# Designing a minibinder against a DUF2283 protein

The binder covered a surface of strands and adjoining loops on a DUF2283 domain-containing protein from Methanobacteriales, where aromatic and aliphatic side chains lay among many charged ones. All structures and outcomes described here came from computational modelling and remain unverified predictions.

Target sequence: MILQFDEMENILIVTVIPIALRGGYVTMPVKADFEVDYKYDSKVDALFVHVKKDYEYDTSIELDNDIILDFDKKGVPVALELLNASRILKSPKYSLNVIRNIKMSIEVDEKSINLHLQMGVIIHNKNQTQSMDTFTSNDMGIPSIETELASA

Starting binder, 65 residues: NKEKEAEIAKLRGQIARIDVMYAHGKEVWDAGEEGTLDHRLTKIRLNLSVLRKANKQKRIAELQQ

Co-folded model of the target and the binder:
């Protein structure tokens, strides 16, 4: 079973097995809920990361100066806007034209909205992982949700 | 006082960046292809810039009272 199971996933499983019974609910948020793409405008140093599907924009929350999270009409986060992106990410502008492995975790609870962002860039021919964490109060009462967004 | 003046200066810097972004976004919008997702997203971002700027101008006015 396990050997055959490994080959079936060929990836790795992981293994799974027992796991299928245990992994139930503690590490659920590891899977990306939506795929994202990005656009970087170096002329104005703005980075826009958005889900790859069409969505009905509803509202935005400014998590910090120059960091804006957009939500759809169901309260789902669908886009992130970084104004002054090279300064926020501590990365030169040229590195933001070729971003890899974007991962965003957004956690909304009754009191706060929290964002963790990671992405890969190349600086001086070396792969670097840049990350940023920020939060603000959930003053607008956006419904609680945990959302994982990732690029392919 | 000094804290209010610092906040006003920060807000004015943010407005100046919004103005630059808006002008560039408008160029992108005007050159964009209607019906595409990118075109619709650009319009939303332009409208949001107008609202964000107005809110920051209102905050400055409050601080100057």
């Amino acid at each position: 079973m396990i050997l055959q199971f490994d080959e079936m996933e060929n990836i790795l499983i992981v293994t799974v097995i027992p796991i299928a019974l245990r992994g139930g609910y503690v590490t659920m948020p590891v899977k990306a809920d939506f795929e994202v793409d990005y656009k970087y405008d170096s002329k104005v140093d703005a980075l826009f990361v958005h889900v790859k599907k069409d969505y009905e924009y509803d509202t935005s929350i400014e998590l910090d100066n120059d960091i804006i999270l957009d939500f759809d009409k169901k309260g789902v986060p669908v886009a992130l806007e970084l104004l002054n992106a090279s300064r926020i990410l501590k990365s030169p502008k040229y590195s933001l034209n070729v971003i890899r492995n974007i991962k965003m975790s957004i956690e909304v609870d009754e009191k706060s909205i929290n964002l963790h962002l990671q992405m890969g860039v190349i600086i001086h021919n070396k792969n670097q992982t840049q990350s940023m964490d920020t939060f603000t109060s959930n003053d607008m009462g956006i419904p609680s949700i945990e959302t994982e967004l990732a690029s392919a | 006082n000094k804290e209010k003046e610092a906040e006003i200066a920060k807000l004015r810097g943010q407005i100046a960046r919004i103005d630059v972004m808006y002008a560039h976004g408008k160029e992108v919008w005007d050159a964009g292809e209607e019906g595409t997702l990118d075109h619709r997203l650009t319009k939303i971002r332009l409208n949001l810039s107008v609202l964000r700027k107005a809110n920051k101008q209102k905050r400055i006015a409050e601080l100057q009272q």

The binder met the target with two helices. The first lay by the target's Val44, Asn65 and Leu83, while the second crossed the strands carrying Phe48, His50 and Glu81. Every edit was made to the binder, and each candidate was built on, and compared with, the best design so far.

## 1. Position 38

Asp38→Tyr, in the second helix, left predicted binding about the same. Aspartate had formed a salt bridge with the target's Lys39. Tyrosine kept the contact without the charge, suggesting that this ion pair mattered little. The starting design was retained.

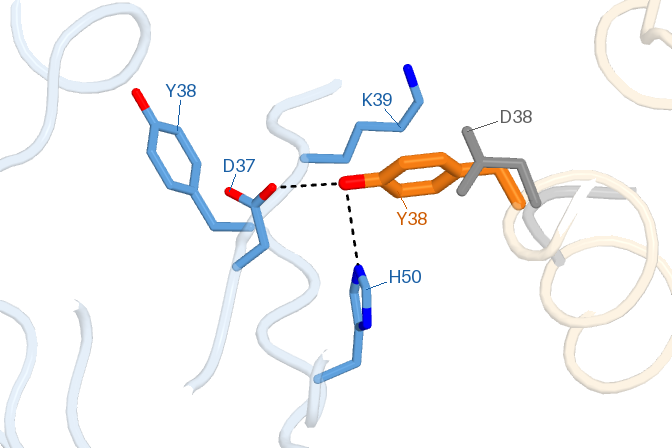
Asp38→Tyr near target Tyr38 and Lys39, with the old side chain gray, the new one orange and target residues blue. Throughout, dashed lines are the polar contacts of just the one model drawn; the discussion ignores those that don't recur across predictions.

## 2. Position 20

With Val20→Leu, in the first helix, the binder was predicted to bind about as well as before. Both side chains only grazed the target's Val44, so the extra carbon apparently found nothing to grip. The edit was dropped.

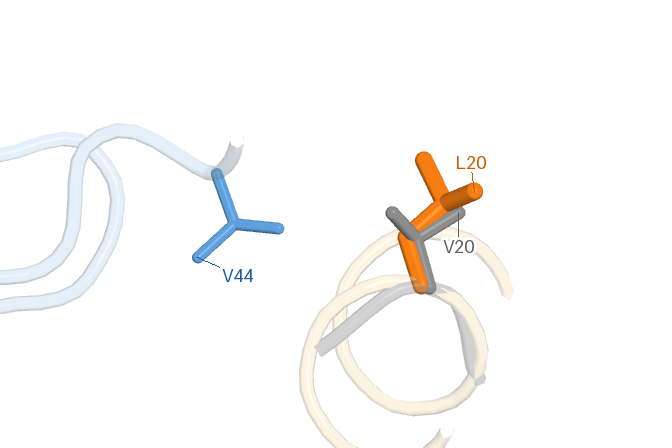
Val20→Leu beside target Val44, with the old binder overlaid on the new pose.

## 3. Positions 14, 25 and 41

A candidate combining Gln14→Arg, Gly25→Gln and Leu41→Val was predicted to bind better. In the first helix, Arg14 replaced a hydrogen bond to the target's Asn65 with packing against it and a salt bridge to Asp66, while Gln25, like the glycine, made no lasting contact. In the second, the smaller Val41 still met the target's Phe48 and His50 but no longer reached Tyr55. No single edit could be credited, and all three were carried forward.

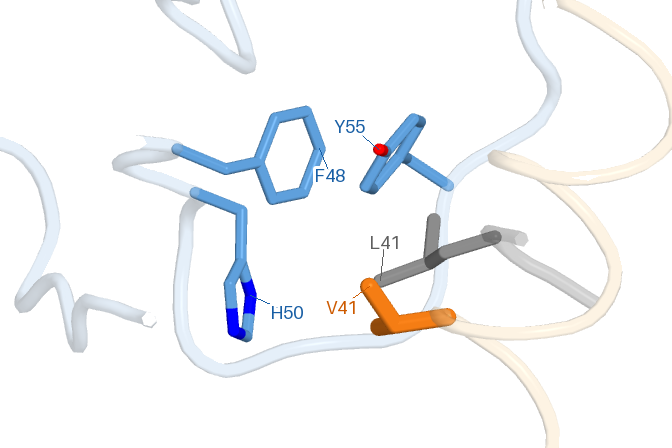
Leu41→Val with target Phe48, His50 and Tyr55.

## 4. Position 49

Ser49→Tyr gave a design predicted to bind far more tightly. The short serine in the second helix had made no steady contact. Tyrosine lay against the target's Glu81 and hydrogen-bonded to it, so its reach and hydroxyl probably put an idle position to use. This became the best design so far.

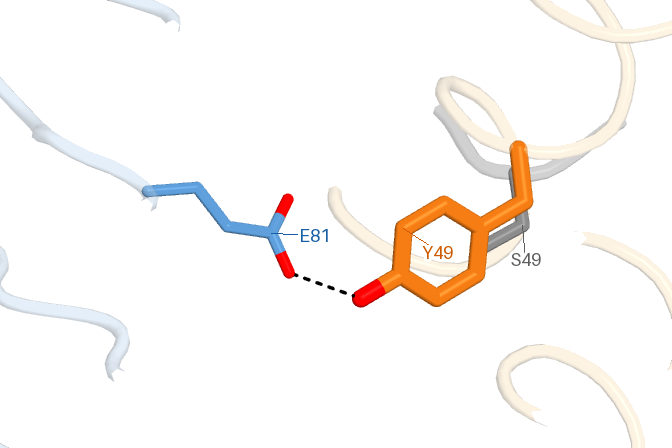
Ser49→Tyr beside target Glu81.

## 5. Positions 44, 48 and 52

Together, Ile44→Met, Leu48→Tyr and Arg52→Lys were predicted to make binding far worse. Ile44 had rested against the target's Tyr55 and Tyr57, Leu48 against Tyr57, and Arg52 against Ile68 while pairing with Glu81. The model could not place this candidate reliably, leaving its contacts and the cause uncertain. It was discarded.

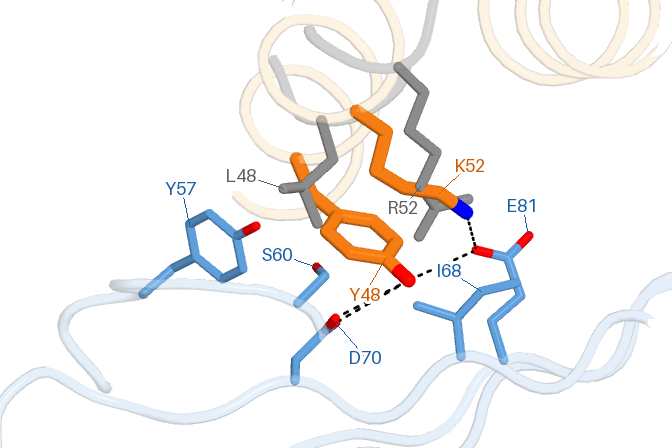
Leu48→Tyr and Arg52→Lys among target Tyr57, Ile68, Asp70 and Glu81.

## 6. Positions 14, 17 and 45

The candidate carrying Arg14→Ile, Arg17→Met and Arg45→Asp was predicted to bind far more weakly. These arginines had engaged the target's Asn65, Asp66 and Glu81, respectively. Removing their positive charges and placing an acid near Glu81 plausibly clashed with this acidic surface, but there was no trustworthy pose to check. None of the edits was kept.

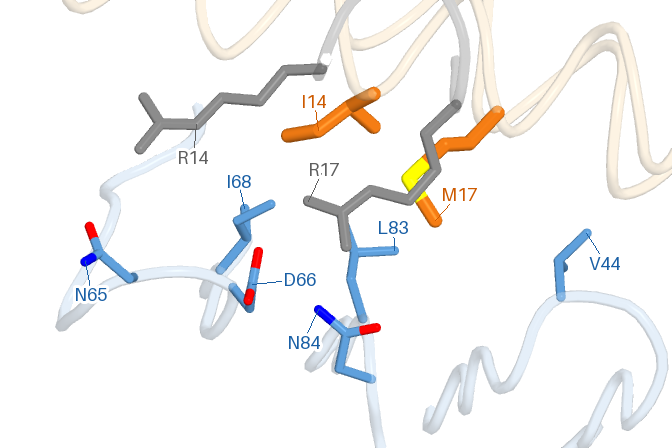
Arg14→Ile and Arg17→Met near target Asn65, Asp66 and Leu83.

## 7. Position 45

Arg45→Tyr was predicted to bind far worse. Arginine had lain against the target's Phe48 and paired with Glu81. Tyrosine touched the target's Phe48 and Lys39 but gave up the salt bridge, and binder Val41 lost hold of the target's Phe48 and His50. This side chain seemingly offered too little in return, and arginine stayed.

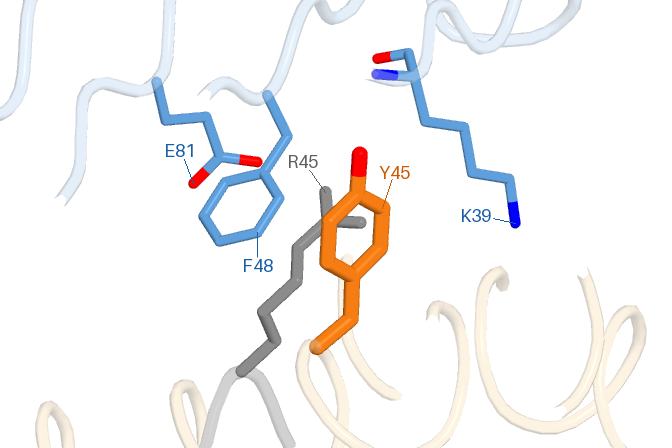
Arg45→Tyr with target Lys39, Phe48 and Glu81.

## 8. Position 20

Predicted binding was essentially unchanged by Val20→Ile. Isoleucine sat against the target's Val44, as valine by then did, although the pose shifted and binder His24 left the target's Lys43. As with leucine, extra bulk brought no evident benefit, so valine remained.

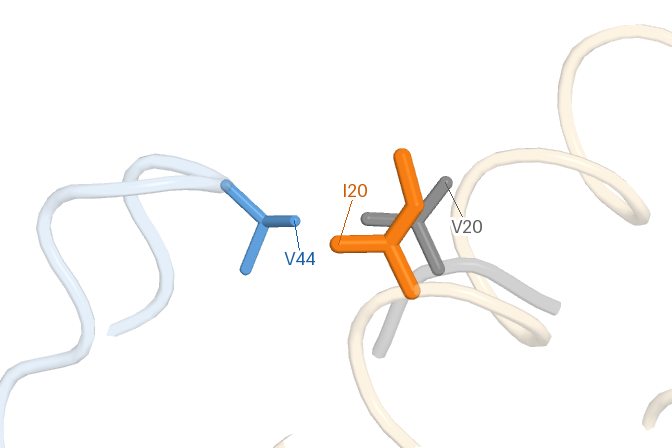
Val20→Ile beside target Val44.

## 9. Position 44

With Ile44→Trp, the design was predicted to bind much more weakly. Isoleucine had fitted against the target's Tyr55 and Tyr57, whereas tryptophan found no stable partner, and binder Val41 lost the target's Phe48. The large ring probably did not fit, and it was rejected.

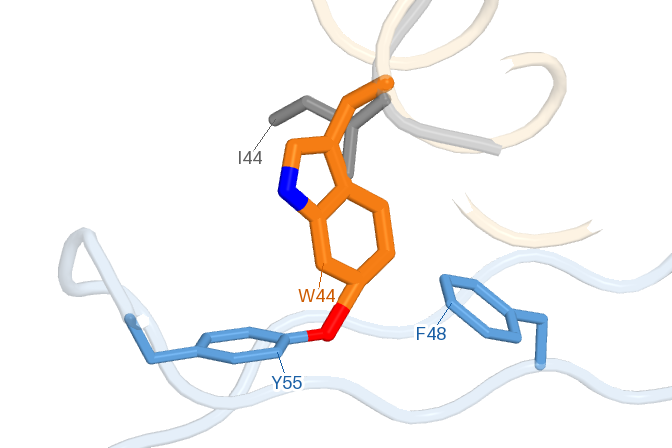
Ile44→Trp near target Phe48 and Tyr55, with the old binder overlaid on the new pose.

## 10. Position 44

Ile44→Val was predicted to bind worse. One carbon shorter, valine still touched the target's Tyr55 but fell short of Tyr57. Taken with the tryptophan result, this suggested a site sensitive to size in both directions. Isoleucine was retained.

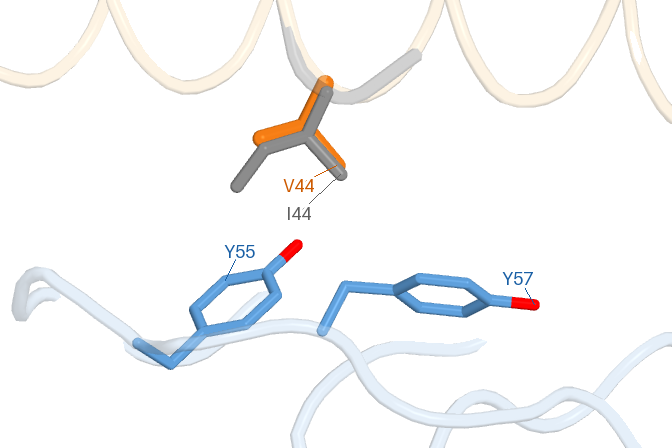
Ile44→Val with target Tyr55 and Tyr57.

## 11. Positions 44, 48 and 52

Far weaker binding was predicted for Ile44→Lys, Leu48→Asn and Arg52→Leu together. Lys44 kept the target's Tyr57 but lost Tyr55, and Asn48 traded Tyr57 for a hydrogen bond to Ser60. Leu52 touched the target's Glu62 and Ile68 but could not form a salt bridge with Glu81. Putting polar groups by the aromatic rings and a hydrocarbon by the acids likely mismatched both patches, though the effects could not be separated. The set was dropped.

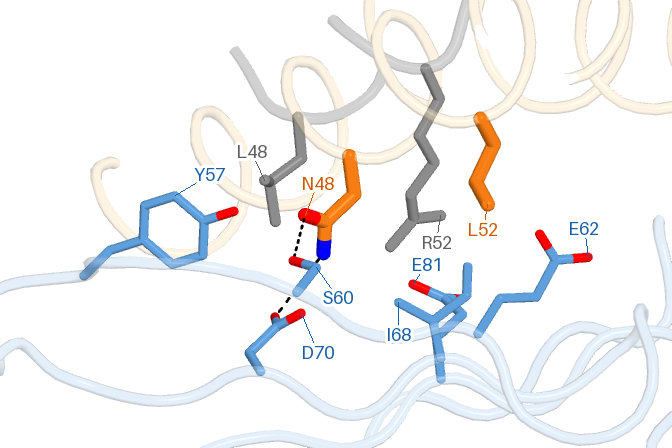
Leu48→Asn and Arg52→Leu among target Tyr57, Ser60, Glu62, Ile68 and Glu81.

## 12. Position 52

On its own, Arg52→Val was predicted to bind far worse. Valine preserved contact with the target's Ile68 but not the salt bridge to Glu81. Binder Arg17 also lost its pairing with the target's Asp66, and binder Leu48 left the target's Tyr57. Arginine, which was kept, appeared to help seat the wider interface.

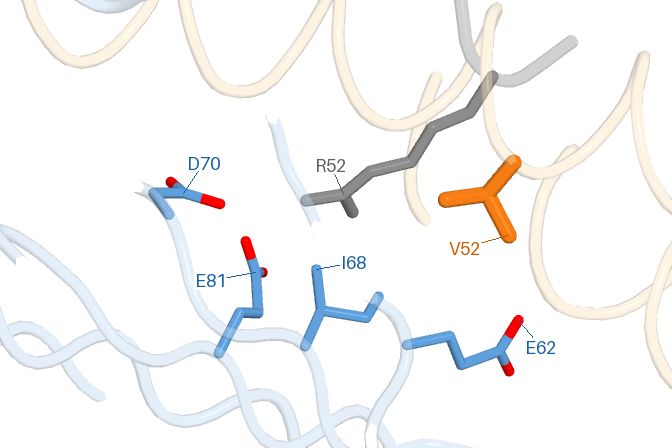
Arg52→Val with target Glu62, Ile68, Asp70 and Glu81.

## 13. Position 45

The Arg45→Phe candidate was predicted to bind far better. It gave up the salt bridge to the target's Glu81, but the ring settled against Phe48, Val49, His50, Ala79 and Leu80. Binder Gln25 also gained a hydrogen bond to the target's Lys39 and contact with Phe48. Since tyrosine had fared poorly, this largely nonpolar patch probably could not accommodate a hydroxyl on the ring. This became the best design so far.

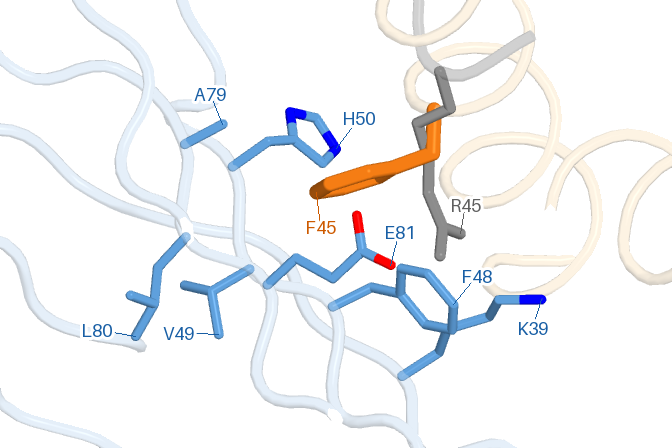
Arg45→Phe among target Phe48, Val49, His50, Ala79 and Leu80.

## 14. Position 52

Arg52→Lys was predicted to bind much more weakly. Arginine had by then paired with both Asp70 and Glu81 of the target while lying against Ile68. The lysine candidate could not be positioned with confidence. Charge alone seemed insufficient, perhaps because arginine's longer, forked side chain spans neighboring acids more readily. The edit was not kept.

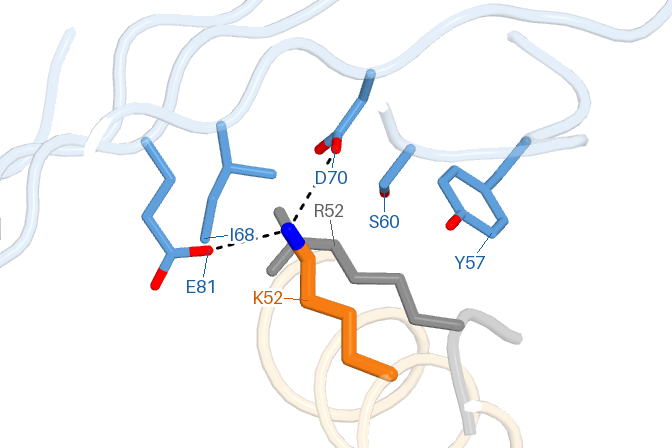
Arg52→Lys near target Ile68, Asp70 and Glu81.

## 15. Positions 38, 48 and 49

Asp38→Pro, Leu48→His and Tyr49→Ile together were predicted to bind about equally well. Pro38 leaned on the target's Lys39, which aspartate had only brushed. His48 kept leucine's contacts with the target's Tyr57 and Asp70, reached Phe48, and hydrogen-bonded to Tyr55 and Asp70. Ile49 lost the hydrogen bond to the target's Glu81 and scarcely reached it. Gains and losses may have cancelled, and the edits were left behind.

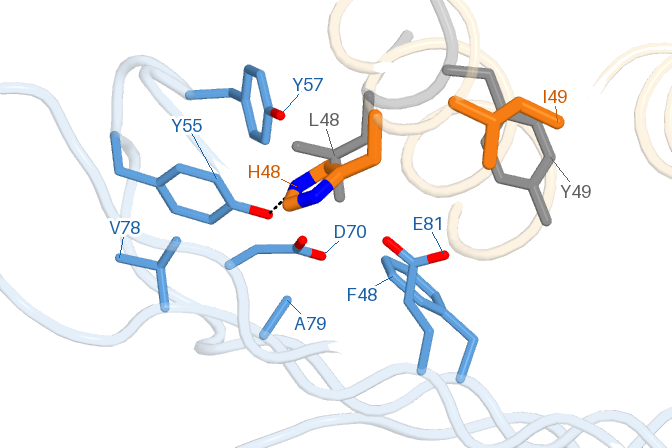
Leu48→His and Tyr49→Ile among target Phe48, Tyr55, Tyr57, Asp70 and Glu81.

## 16. Position 37

For Leu37→Tyr, in the second helix, the prediction was far worse binding. Tyrosine kept leucine's contact with the target's Asp37 and added a hydrogen bond, while binder Met21 lost the target's Leu83 and binder Gln25 lost Lys39 and Phe48. Those losses had also occurred in the previous candidate, so the contacts did not clearly explain the drop. Leucine stayed.

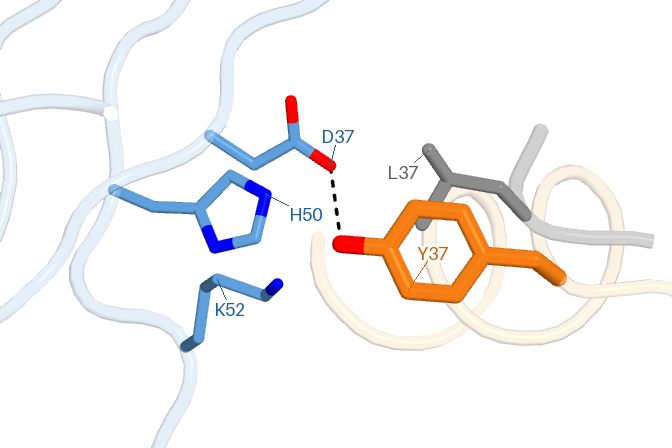
Leu37→Tyr near target Asp37, His50 and Lys52, with the old binder overlaid on the new pose.

## 17. Positions 25, 41 and 51

Combining Gln25→Glu, Val41→Ala and Leu51→Phe gave a design predicted to bind far more weakly. Gln25 had hydrogen-bonded to the target's Lys39 and Asp41, Val41 had nestled against Asp37, Tyr38, Lys39 and His50, and Leu51 had touched Tyr57. Repulsion from the target's Asp41, lost packing or crowding could each have contributed, but no reliable pose emerged. The edits were discarded.

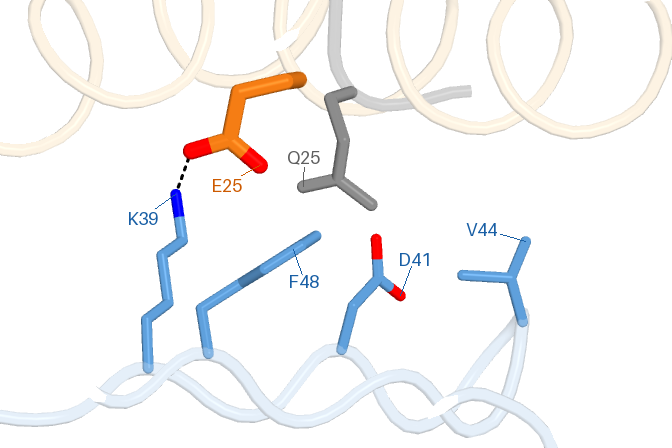
Gln25→Glu near target Lys39, Asp41, Val44 and Phe48.

## The resulting design

Candidate 13 was the best overall, carrying Gln14→Arg, Gly25→Gln, Leu41→Val, Arg45→Phe and Ser49→Tyr. It was predicted to bind far more tightly than the start, with a confidently modelled interface.

Final sequence: NKEKEAEIAKLRGRIARIDVMYAHQKEVWDAGEEGTLDHRVTKIFLNLYVLRKANKQKRIAELQQ

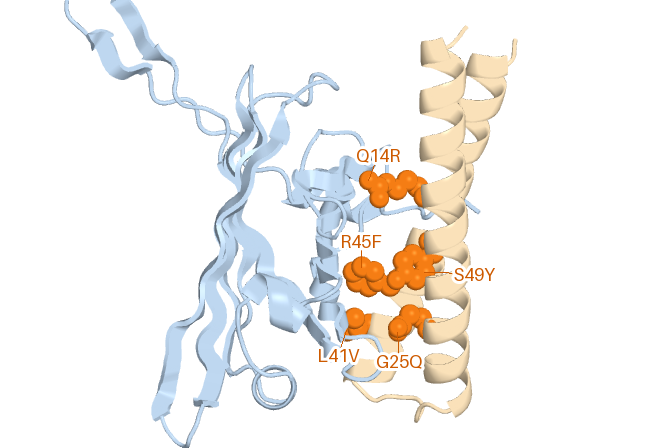
The final complex, with the target pale blue, the binder pale orange and side chains that differ from the start as orange spheres.

## What this target wants from a binder

The predictions favored a nonpolar center on the binder's second helix: phenylalanine at 45, against the target's Phe48, His50 and Ala79, and a medium-sized isoleucine at 44, supported by Val41, Leu48 and Leu51. Beside it, they favored long side chains that engage acids, namely arginine at 52 for the target's Asp70 and Glu81, and tyrosine rather than serine at 49 for Glu81.

On the first helix, binder Arg14 and Arg17 paired with the target's Glu62 and Asp66, and binder Gln25 hydrogen-bonded to the target's Lys39 and Asp41, although none was tested alone. Binder positions 20 and 38 tolerated the changes tried. The predictions argued against tyrosine at 37 or 45, tryptophan or valine at 44, and replacing Arg52, even with lysine.